# Antibody substitutions against a halobacterial output domain protein

The target was a halobacterial output domain-containing protein from Natrialbaceae.

Target sequence: MEPEPRLNATAGSSSPTSVHHDFSGSQTASLAVIETVAAVSRMDPIELPPLYDVINPDALNTLFEPHERRTDSELRIEFSYNGFDIVVREGPEVVVRLED

Starting antibody Fv, numbered sequentially along each chain: VH: EVQLVESGGGLVKPGGSLKLSCAASGFPFKYYAMSWVRQTPEKRLEWVAMISFGSYYIYYPDSVKGRFTISRDNAKNTLYLQMSSLRSEDTAMYYCARILGHFLLDYWGQGTLVTVSA VL: DIQMTQSPASQSASLGESVTITCLASQTISDRLAWYQQKPGKSPQLLIYAANKLADGVPSRFSGSGSGTKFSFKISSLQAEDFVSYYCQQSYGYPLTFGGGTKLEIK

This is the structural model for those sequences.
């Protein structure tokens, strides 16, 4: 249905500490965060708490628009959402850190 | 102060159509999931539709699937319910509600009455 | 679908008494149970979520308990304004379902 984030590391490595999702094409950064966190949480996206409570979704989407001119260096935004540490960065990709 | 105000209810014959509106104020509407819930004359509460922030996920129970369409206009801070092929069992007070994570309905409007009878 | 069986459908009690209302789920729903109060002519208002957590501004005479399939809602020391209707709702999954309601009446 959606990208299949992995909670486990690739074969032959230690237990996974993060899940990575590349969001290119028409997926916005805010939607990529929501869909990745929903998949990791085994939750329906509609039951997640509002992303607005932790970061402005429109501002996040503007920062990672595919037609923006290059930034000076790596763009990286970090925040906590639904009990996870989230990184959104150039790639563009969402990284969800798994805890414990 | 969060406010949800429903309108558009009325009397309609079986097989007819009706469009309900819910005007939202006092919160950043575009970022919240929203729901319609109805209360029958027997006072039973029934979930009718849900729509996510951004309208990417839309859900209906089987009893209304294919007949009802939930939508939103974030520029107008308005939630809609388009009802078609109405039946007598659709007679109810229709409430607009805001979803606070985990399917919790933390704010409800005052309701708009829909009566379906010959 | 998860069926919610709420009992009793009605209950009479006097001011200052305590009452308990029960909801049974047709399958485990963990602690994902909410309770709503509905005054005549008004919409429901959230009282309790996660089985036992009070929503903001809700008096401490209201309480909830349970997990899995059996849940209880208690009002201690009934006040006049408490003689209205109450509903449980499972907040575990789609489709959302409610109990049949309990009307609390003053003796």
């Amino acid at each position: 249905m959606e990208p299949e984030p992995r909670l486990n590391a690739t074969a032959g490595s230690s237990s996974p500490t993060s899940v990575h999702h590349d969001f290119s094409g028409s997926q916005t950064a805010s939607l990529a965060v929501i869909e990745t966190v929903a998949a990791v949480s085994r939750m329906d996206p509609i039951e997640l708490p509002p992303l607005y409570d932790v970061i402005n979704p429109d501002a996040l989407n503007t920062l990672f628009e595919p037609h923006e001119r290059r930034t000076d260096s790596e763009l990286r935004i970090e925040f906590s959402y639904n009990g996870f540490d989230i990184v959104v960065r150039e790639g563009p990709e969402v990284v969800v850190r798994l805890e414990d | 102060e969060v406010q949800l105000v429903e309108s558009g209810g009325g009397l309609v014959k079986p097989g007819g159509s009706l469009k309900l509106s819910c005007a939202a104020s006092g919160f950043p509407f575009k970022y919240y999931a929203m729901s319609w819930v109805r209360q029958t004359p027997e006072k039973r509460l029934e979930w009718v539709a849900m729509i996510s922030f951004g309208s990417y996920y839309i859900y209906y129970p089987d009893s209304v699937k294919g007949r009802f369409t939930i939508s939103r206009d974030n520029a107008k801070n308005t939630l809609y319910l388009q009802m078609s092929s109405l039946r007598s069992e659709d007679t109810a007070m229709y409430y607009c509600a805001r979803i606070l994570g985990h399917f919790l309905l933390d704010y409800w409007g005052q309701g708009t009455l829909v009566t379906v009878s010959a | 679908d998860i069926q919610m069986t709420q009992s009793p459908a009605s209950q009479s009690a006097s001011l200052g008494e305590s009452v308990t209302i029960t909801c049974l789920a047709s399958q485990t729903i963990s602690d994902r149970l909410a309770w709503y109060q509905q005054k005549p002519g008004k919409s429901p208002q959230l009282l309790i979520y996660a089985a036992n957590k009070l929503a903001d501004g809700v008096p401490s005479r209201f309480s909830g308990s349970g997990s899995g399939t059996k849940f209880s809602f208690k009002i201690s020391s009934l006040q006049a304004e408490d003689f209205v209707s109450y509903y449980c709702q499972q907040s575990y999954g789609y489709p959302l379902t409610f109990g049949g309601g309990t009307k609390l009446e003053i003796k």

The structures and rankings described here came from computer predictions of the interface, not from laboratory measurements.

(1) The first variant combined heavy Pro28→Leu and Tyr59→Arg. The proline had rested against target Tyr52, while the tyrosine had hydrogen-bonded to target Asp44 and lain against Ile46. It ranked far worse than the starting design, which remained the parent sequence. No reliable complex emerged. Arginine might have paired with the aspartate but was probably a poor substitute for a ring beside isoleucine; losing proline could also have loosened CDR-H1.

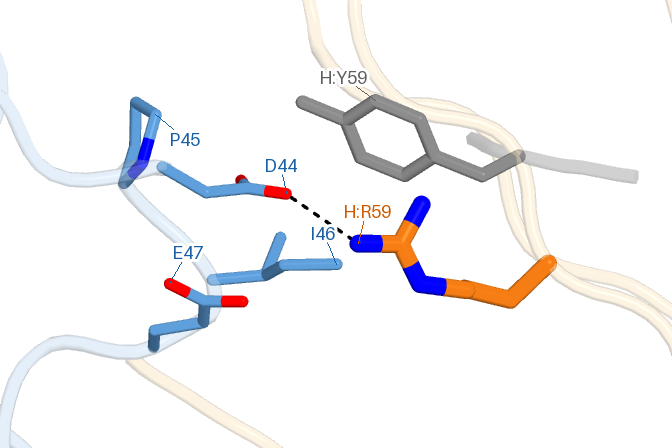
Heavy Tyr59→Arg near target Asp44 and Ile46, with the old side chain gray, the new one orange and target residues blue. Here and below, any dashes link polar atoms that lie close in one sampled model; some don't hold up in repeat predictions, and the text doesn't count them.

(2) Heavy Ala33→Gly was paired with Phe103→Pro. Both original side chains had touched target Ile46, and the phenylalanine had also met Glu47. The pair ranked much worse, with no dependable placement on the target. Both substitutions removed nonpolar surface around the same isoleucine, a plausible cause, although each could also have altered its loop's backbone.

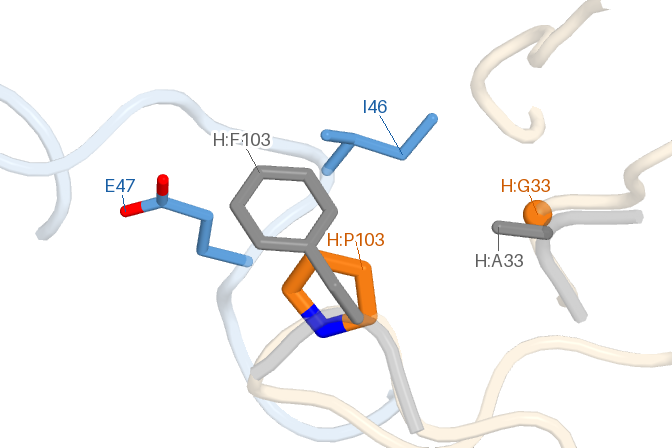
Heavy Phe103→Pro and Ala33→Gly beside target Ile46 and Glu47.

(3) Next came heavy Leu100→Met, heavy Phe103→Tyr and light Tyr94→Ser. Of the old residues, only the phenylalanine had touched the target consistently, at Ile46 and Glu47. This variant ranked better and became the parent sequence. Heavy Tyr103 kept the ring contacts, heavy Met100 grazed target Pro49 and Pro50, and light Ser94 made no lasting contact. The flexible methionine may have reached the prolines more easily, but such small contact changes did not clearly explain the gain.

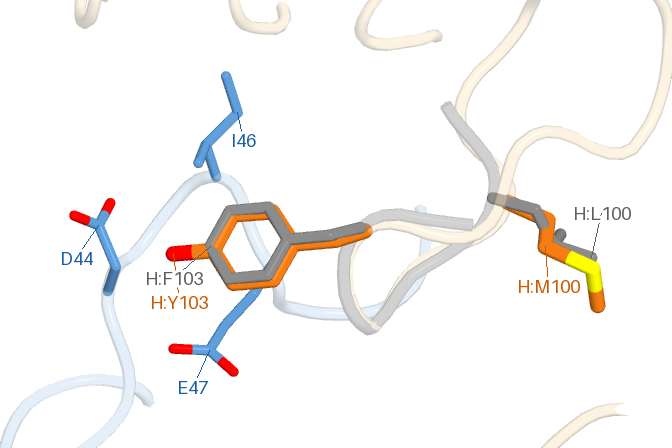
Heavy Phe103→Tyr and Leu100→Met with target Asp44, Ile46 and Glu47.

(4) Three substitutions fell in CDR-H3: heavy Met100→Gly, Gly101→Thr and Tyr103→Phe. The methionine had brushed target Pro49 and Pro50, the glycine had lightly met Glu47, Leu48 and Pro49, and the tyrosine had covered Ile46 and Glu47. The result ranked worse, so none was kept. Heavy Gly100 only skimmed target Leu48, heavy Thr101 settled against target Pro49, and heavy Phe103 kept the tyrosine's partners. Losing the methionine side chain or the tyrosine hydroxyl may have outweighed the new threonine contact.

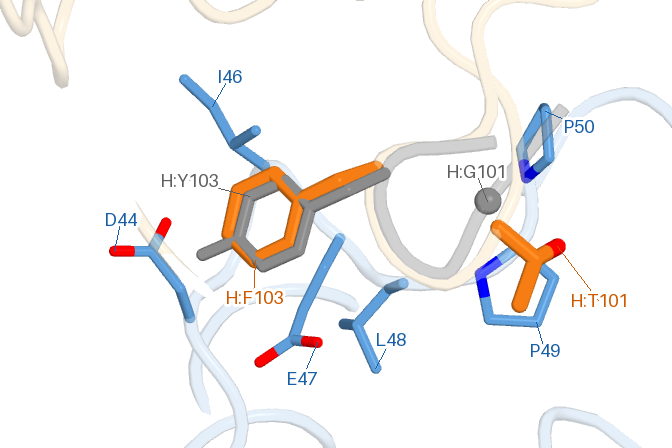
Heavy Tyr103→Phe and Gly101→Thr along target Ile46 to Pro50.

(5) Heavy Tyr57→Ile, Tyr59→Phe and Tyr103→Asp were tested together. The first tyrosine had hydrogen-bonded to target Glu35 and touched Pro45, the second had hydrogen-bonded to Asp44 and touched Ile46, and the third had lain against Ile46 and Glu47. The ranking was far worse, and the complex became uncertain. The hydroxyls that had served the target's carboxylates were gone, and the new aspartate risked repelling target Glu47.

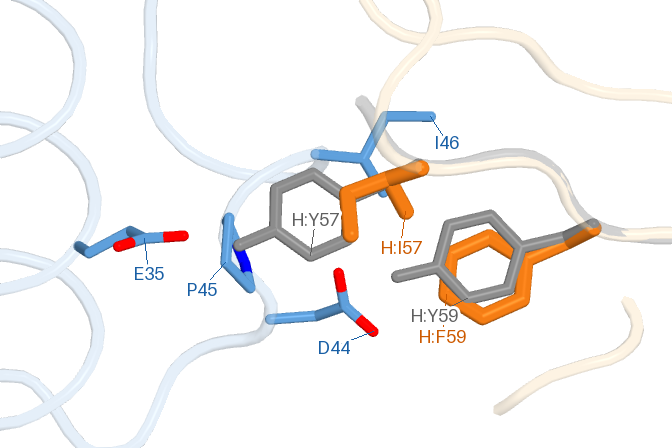
Heavy Tyr57→Ile and Tyr59→Phe, overlaid on the parent's pose, near target Glu35, Asp44, Pro45 and Ile46.

(6) This variant carried heavy Tyr32→Phe and Gly101→Ala. The tyrosine had contacted target Pro50 and hydrogen-bonded to Asp53; the glycine had only grazed target Glu47 to Pro49. It ranked better, and both substitutions entered the parent sequence. Heavy Phe32 retained target Pro50 without the hydrogen bond, while heavy Ala101 sat against target Pro49. Elsewhere, heavy Met100 closed onto target Pro50 and heavy Tyr57 onto target Glu35. Closer nonpolar contact with the two prolines was a likely benefit, though neither substitution was tested alone.

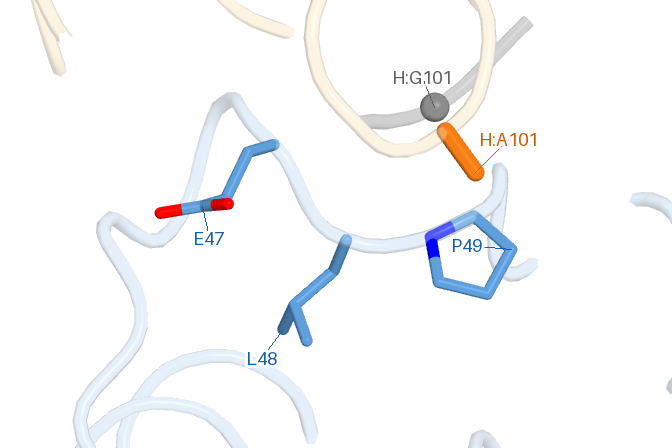
Heavy Gly101→Ala beside target Glu47, Leu48 and Pro49.

(7) Heavy Phe32→Tyr was combined with Ser52→Asn. The phenylalanine had lain on target Pro50 and the serine against target Ile46. Compared with the parent sequence, the variant ranked much worse and had no trustworthy pose. Since earlier designs had accommodated heavy Tyr32, suspicion fell on the asparagine, whose larger polar side chain may have crowded the target isoleucine.

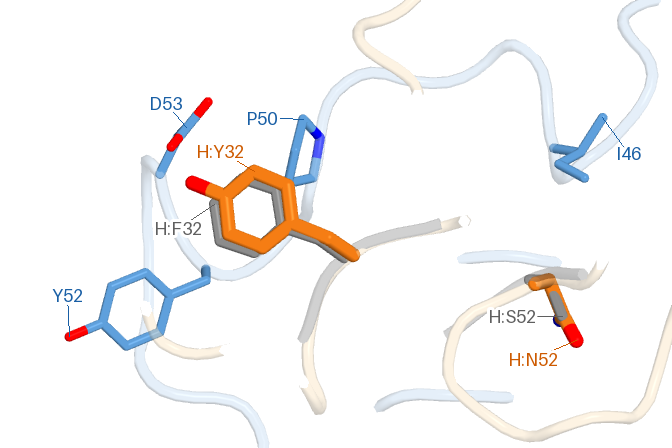
Heavy Phe32→Tyr and Ser52→Asn with target Ile46, Pro50, Tyr52 and Asp53.

(8) Heavy Ala33→Met accompanied light Tyr92→His. The alanine had abutted target Ile46, whereas the tyrosine had made only glancing contact with target Glu47. Together they ranked far worse, and the antibody could not be placed reliably. Methionine suited isoleucine chemically but probably needed more room than the alanine's site offered. A contribution from the histidine could not be excluded.

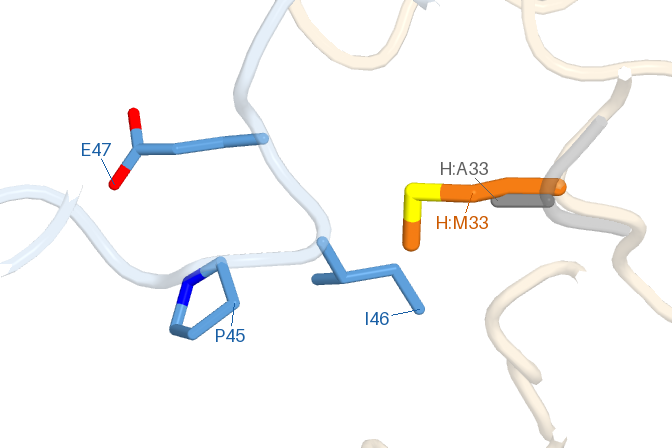
Heavy Ala33→Met, overlaid on the parent's pose, near target Pro45, Ile46 and Glu47.

(9) In CDR-H2, heavy Ile51→Leu, Phe53→Arg and Tyr57→Gln were introduced. The isoleucine had skimmed target Ile46, the phenylalanine had rested on Ile34 and Pro57, and the tyrosine had touched Pro45 and hydrogen-bonded to Glu35. A much worse ranking followed, without a well-defined complex. Two rings had been lost, and arginine would have brought charge to a nonpolar patch. Either seemed a likelier cause than the conservative leucine substitution.

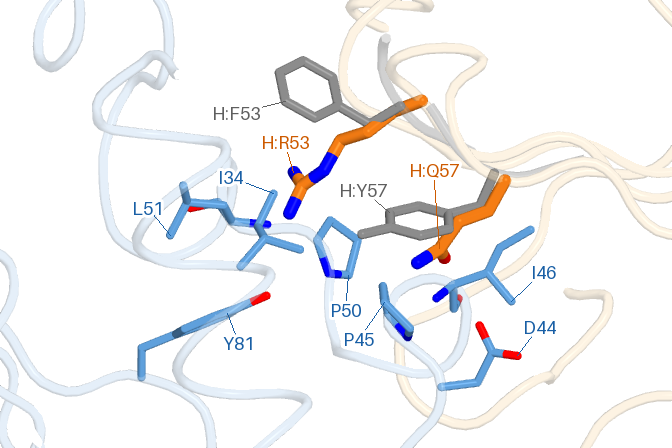
Heavy Phe53→Arg and Tyr57→Gln, overlaid on the parent's pose, with target residues including Ile34, Pro45 and Ile46.

(10) Heavy Ala33→Leu and Tyr59→Glu changed two neighbors of target Ile46; the tyrosine had also hydrogen-bonded to target Asp44. This combination ranked far worse and left the pose unresolved. Glutamate would have faced a like charge, and leucine may have overfilled the alanine's space. Variants with both smaller and larger residues at heavy position 33 had now lost ground, suggesting a close fit, although all carried other substitutions.

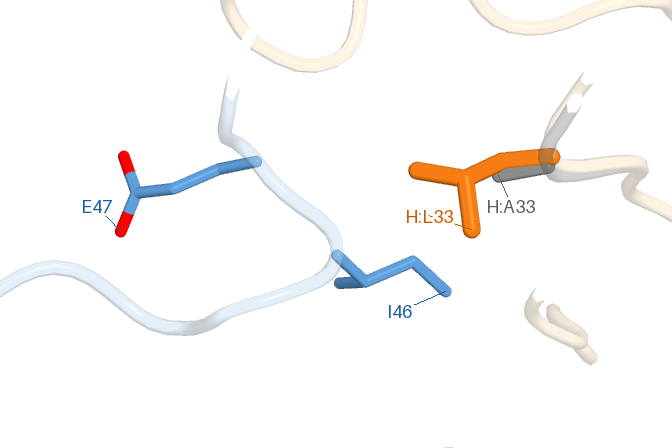
Heavy Ala33→Leu, overlaid on the parent's pose, beside target Ile46 and Glu47.

(11) The substitutions here were heavy Lys30→Asp, Met50→Tyr and Tyr57→Ile. The lysine had formed a salt bridge with target Asp58, the methionine had touched Ile46, and the tyrosine had engaged Glu35 and Pro45. Against the parent sequence it ranked far worse, yielding no credible arrangement. Charge reversal probably turned attraction into repulsion, a rigid ring may have crowded target Ile46, and isoleucine could not hydrogen-bond to target Glu35.

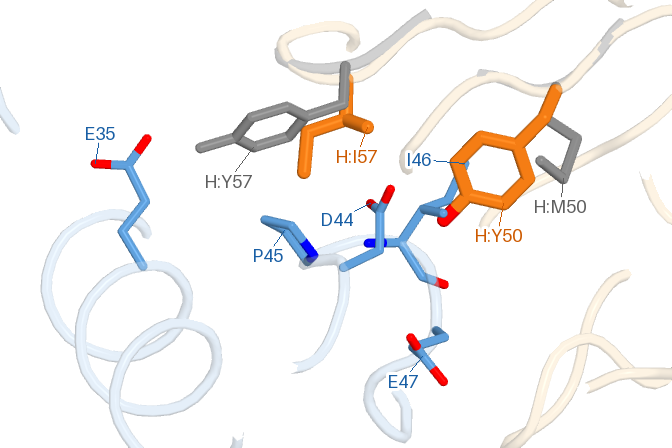
Heavy Tyr57→Ile and Met50→Tyr, overlaid on the parent's pose, near target Glu35, Pro45 and Ile46.

(12) Heavy Ser52→Leu, Met100→Val and His102→Ile were made together. The serine had adjoined target Ile46 and the methionine Pro50; the histidine had lain against target Met43 and shared a backbone-to-backbone hydrogen bond with Glu47. The variant ranked much worse, and its position on the target was uncertain. Leucine, like asparagine before it, may have been too large for the serine's site. The two beta-branched residues could also have distorted CDR-H3.

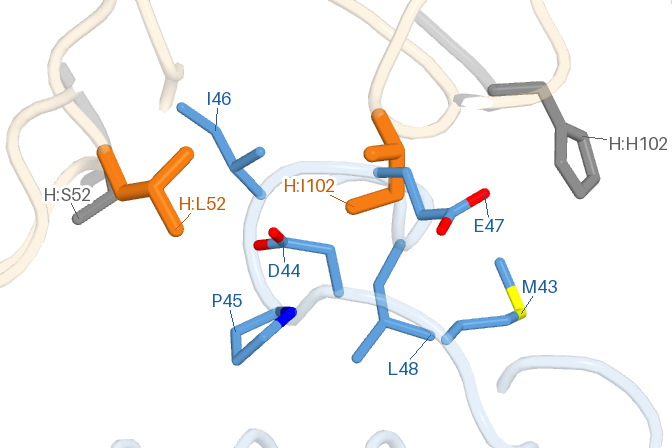
Heavy His102→Ile and Ser52→Leu, overlaid on the parent's pose, along target Met43 to Leu48.

(13) Heavy Phe32→Tyr and Ala101→Thr were joined by light Ser91→Gly. The phenylalanine had touched target Pro50 and the alanine Pro49, while the serine had no consistent target partner. The three together ranked better and formed the new parent sequence. Heavy Tyr32 contacted target Pro50 and Tyr52 and regained its hydrogen bond to Asp53. Heavy Thr101 stayed on target Pro49, light Gly91 brushed target Glu47, and heavy His102 gained a further hydrogen bond to that glutamate. These polar contacts plausibly helped, but credit could not be divided. Heavy Tyr32 and Thr101 had each appeared in a lower-ranked variant, showing why a group's result could not be assigned to every member.

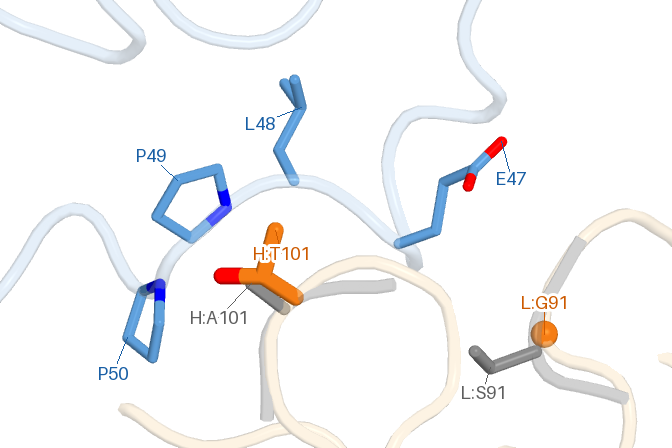
Heavy Ala101→Thr and light Ser91→Gly near target Glu47 to Pro50.

(14) Heavy Tyr31→Glu and Tyr32→Phe altered adjacent CDR-H1 residues. The first tyrosine had contacted target Tyr52, Pro57 and Asp58, hydrogen-bonding to the last; the second had contacted Pro50 and Tyr52 and hydrogen-bonded to Asp53. The ranking came out far worse, with no convincing complex. Phenylalanine had been tolerated earlier, so the glutamate was the likelier cause: it removed a well-connected ring and put negative charge near target Asp58.

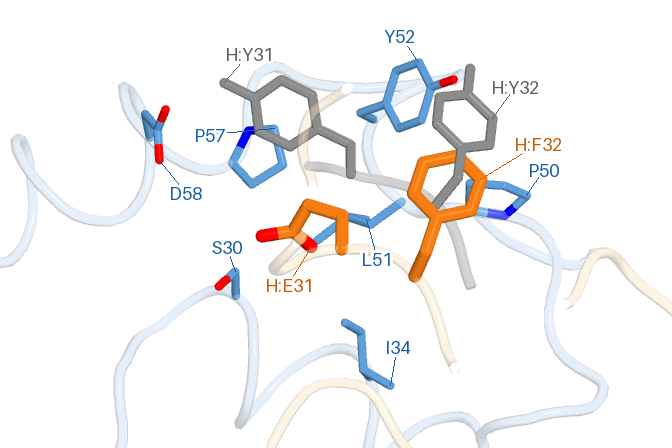
Heavy Tyr31→Glu and Tyr32→Phe with target residues including Pro50, Tyr52, Pro57 and Asp58.

(15) Heavy Tyr32→Lys was tried with Ala33→Gly. The tyrosine had engaged target Pro50, Tyr52 and Asp53, and the alanine target Ile46. This variant ranked much worse and could not be positioned with confidence. Lysine might have complemented the aspartate, but it lacked a flat face for the proline, and glycine again withdrew a methyl group from beside the isoleucine.

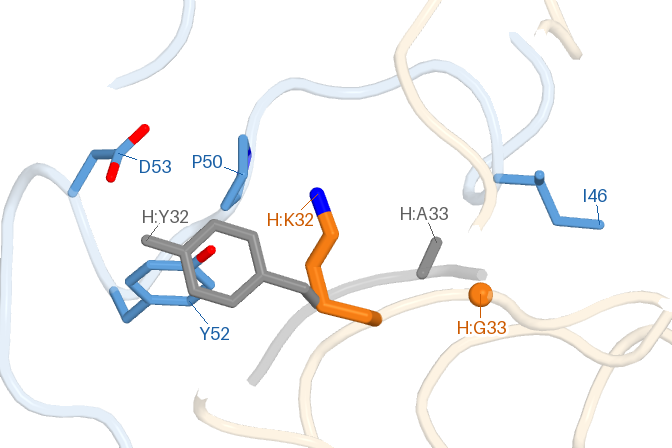
Heavy Tyr32→Lys and Ala33→Gly near target Ile46, Pro50, Tyr52 and Asp53.

(16) Heavy Pro28→Gln, Tyr32→Glu and His102→Asn were combined. The proline had touched target Tyr52, the tyrosine had engaged Pro50, Tyr52 and Asp53, and the histidine had met Met43 and hydrogen-bonded to Glu47. The set ranked far worse, giving no reliable pose. Glutamate probably repelled target Asp53, and replacing three rings with polar side chains likely weakened the packing.

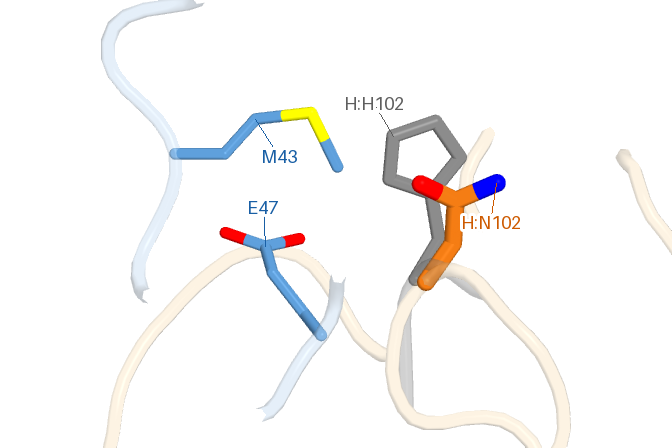
Heavy His102→Asn, overlaid on the parent's pose, beside target Met43 and Glu47.

(17) Heavy Phe53→Tyr was paired with Thr101→Ser. The phenylalanine had rested on target Ile34 and Pro57, and the threonine on target Pro49. The variant ranked about level with the parent sequence, which was retained. Heavy Tyr53 preserved the ring contacts and added a hydrogen bond to target Ser30, while heavy Ser101 still touched target Pro49. Both substitutions may have been neutral, or their effects may have cancelled.

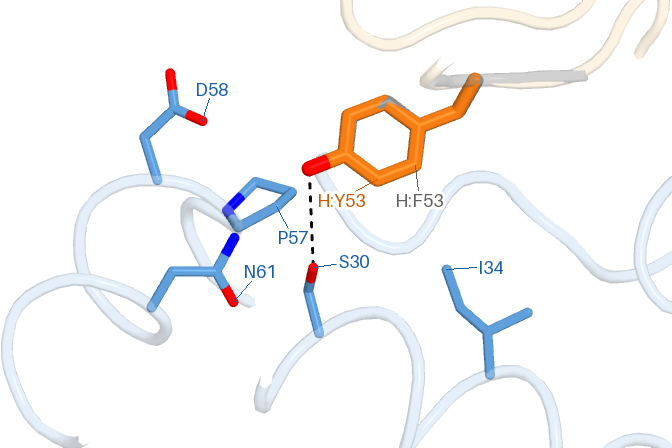
Heavy Phe53→Tyr with target Ser30, Ile34, Pro57, Asp58 and Asn61.

The best design was variant 13, which ranked far better than the start and had a confidently predicted interface. Its net substitutions were heavy Leu100→Met, Gly101→Thr and Phe103→Tyr, and light Ser91→Gly and Tyr94→Ser.

Final sequence: VH: EVQLVESGGGLVKPGGSLKLSCAASGFPFKYYAMSWVRQTPEKRLEWVAMISFGSYYIYYPDSVKGRFTISRDNAKNTLYLQMSSLRSEDTAMYYCARIMTHYLLDYWGQGTLVTVSA VL: DIQMTQSPASQSASLGESVTITCLASQTISDRLAWYQQKPGKSPQLLIYAANKLADGVPSRFSGSGSGTKFSFKISSLQAEDFVSYYCQQGYGSPLTFGGGTKLEIK

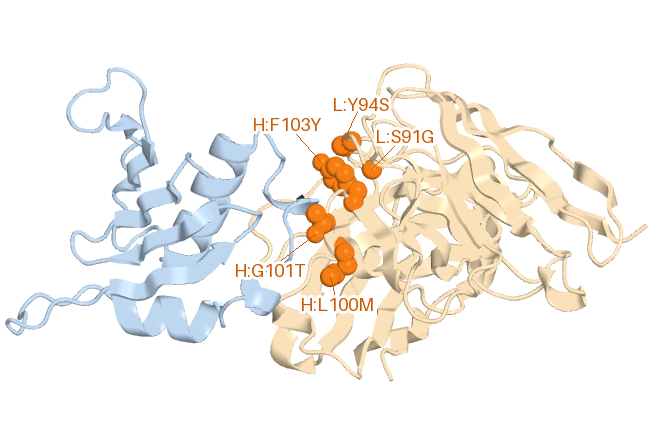
The final complex, with the target pale blue, the antibody pale orange and side chains differing from the start shown as orange spheres.

The predictions favored an interface carried by the heavy chain and centered on target Ile46. Around it lay small heavy Ala33 and Ser52, flexible Met50, and aromatic Tyr59 and Tyr103. Target Pro49 and Pro50 were best served by a compact side chain at heavy 101 (threonine, alanine or serine), methionine at heavy 100 and an aromatic ring at heavy 32. Target Ile34 and Pro57 accepted phenylalanine or tyrosine at heavy 53, while heavy Pro28 and Tyr56 covered target Tyr52 and Leu31, respectively.

At the target's acidic residues, the predictions favored partners that combined packing with hydrogen bonding: heavy Tyr57 at Glu35, heavy Tyr59 at Asp44, heavy His102 at Glu47, heavy Tyr32 at Asp53, and heavy Tyr31 at Asp58, supported by the salt bridge from heavy Lys30. Because substitutions always came in groups, these preferences remained inferences. Taken together, the predictions argued against adding acidic side chains opposite these carboxylates, exchanging contact rings for flexible charged residues, and either crowding or hollowing out the site around target Ile46.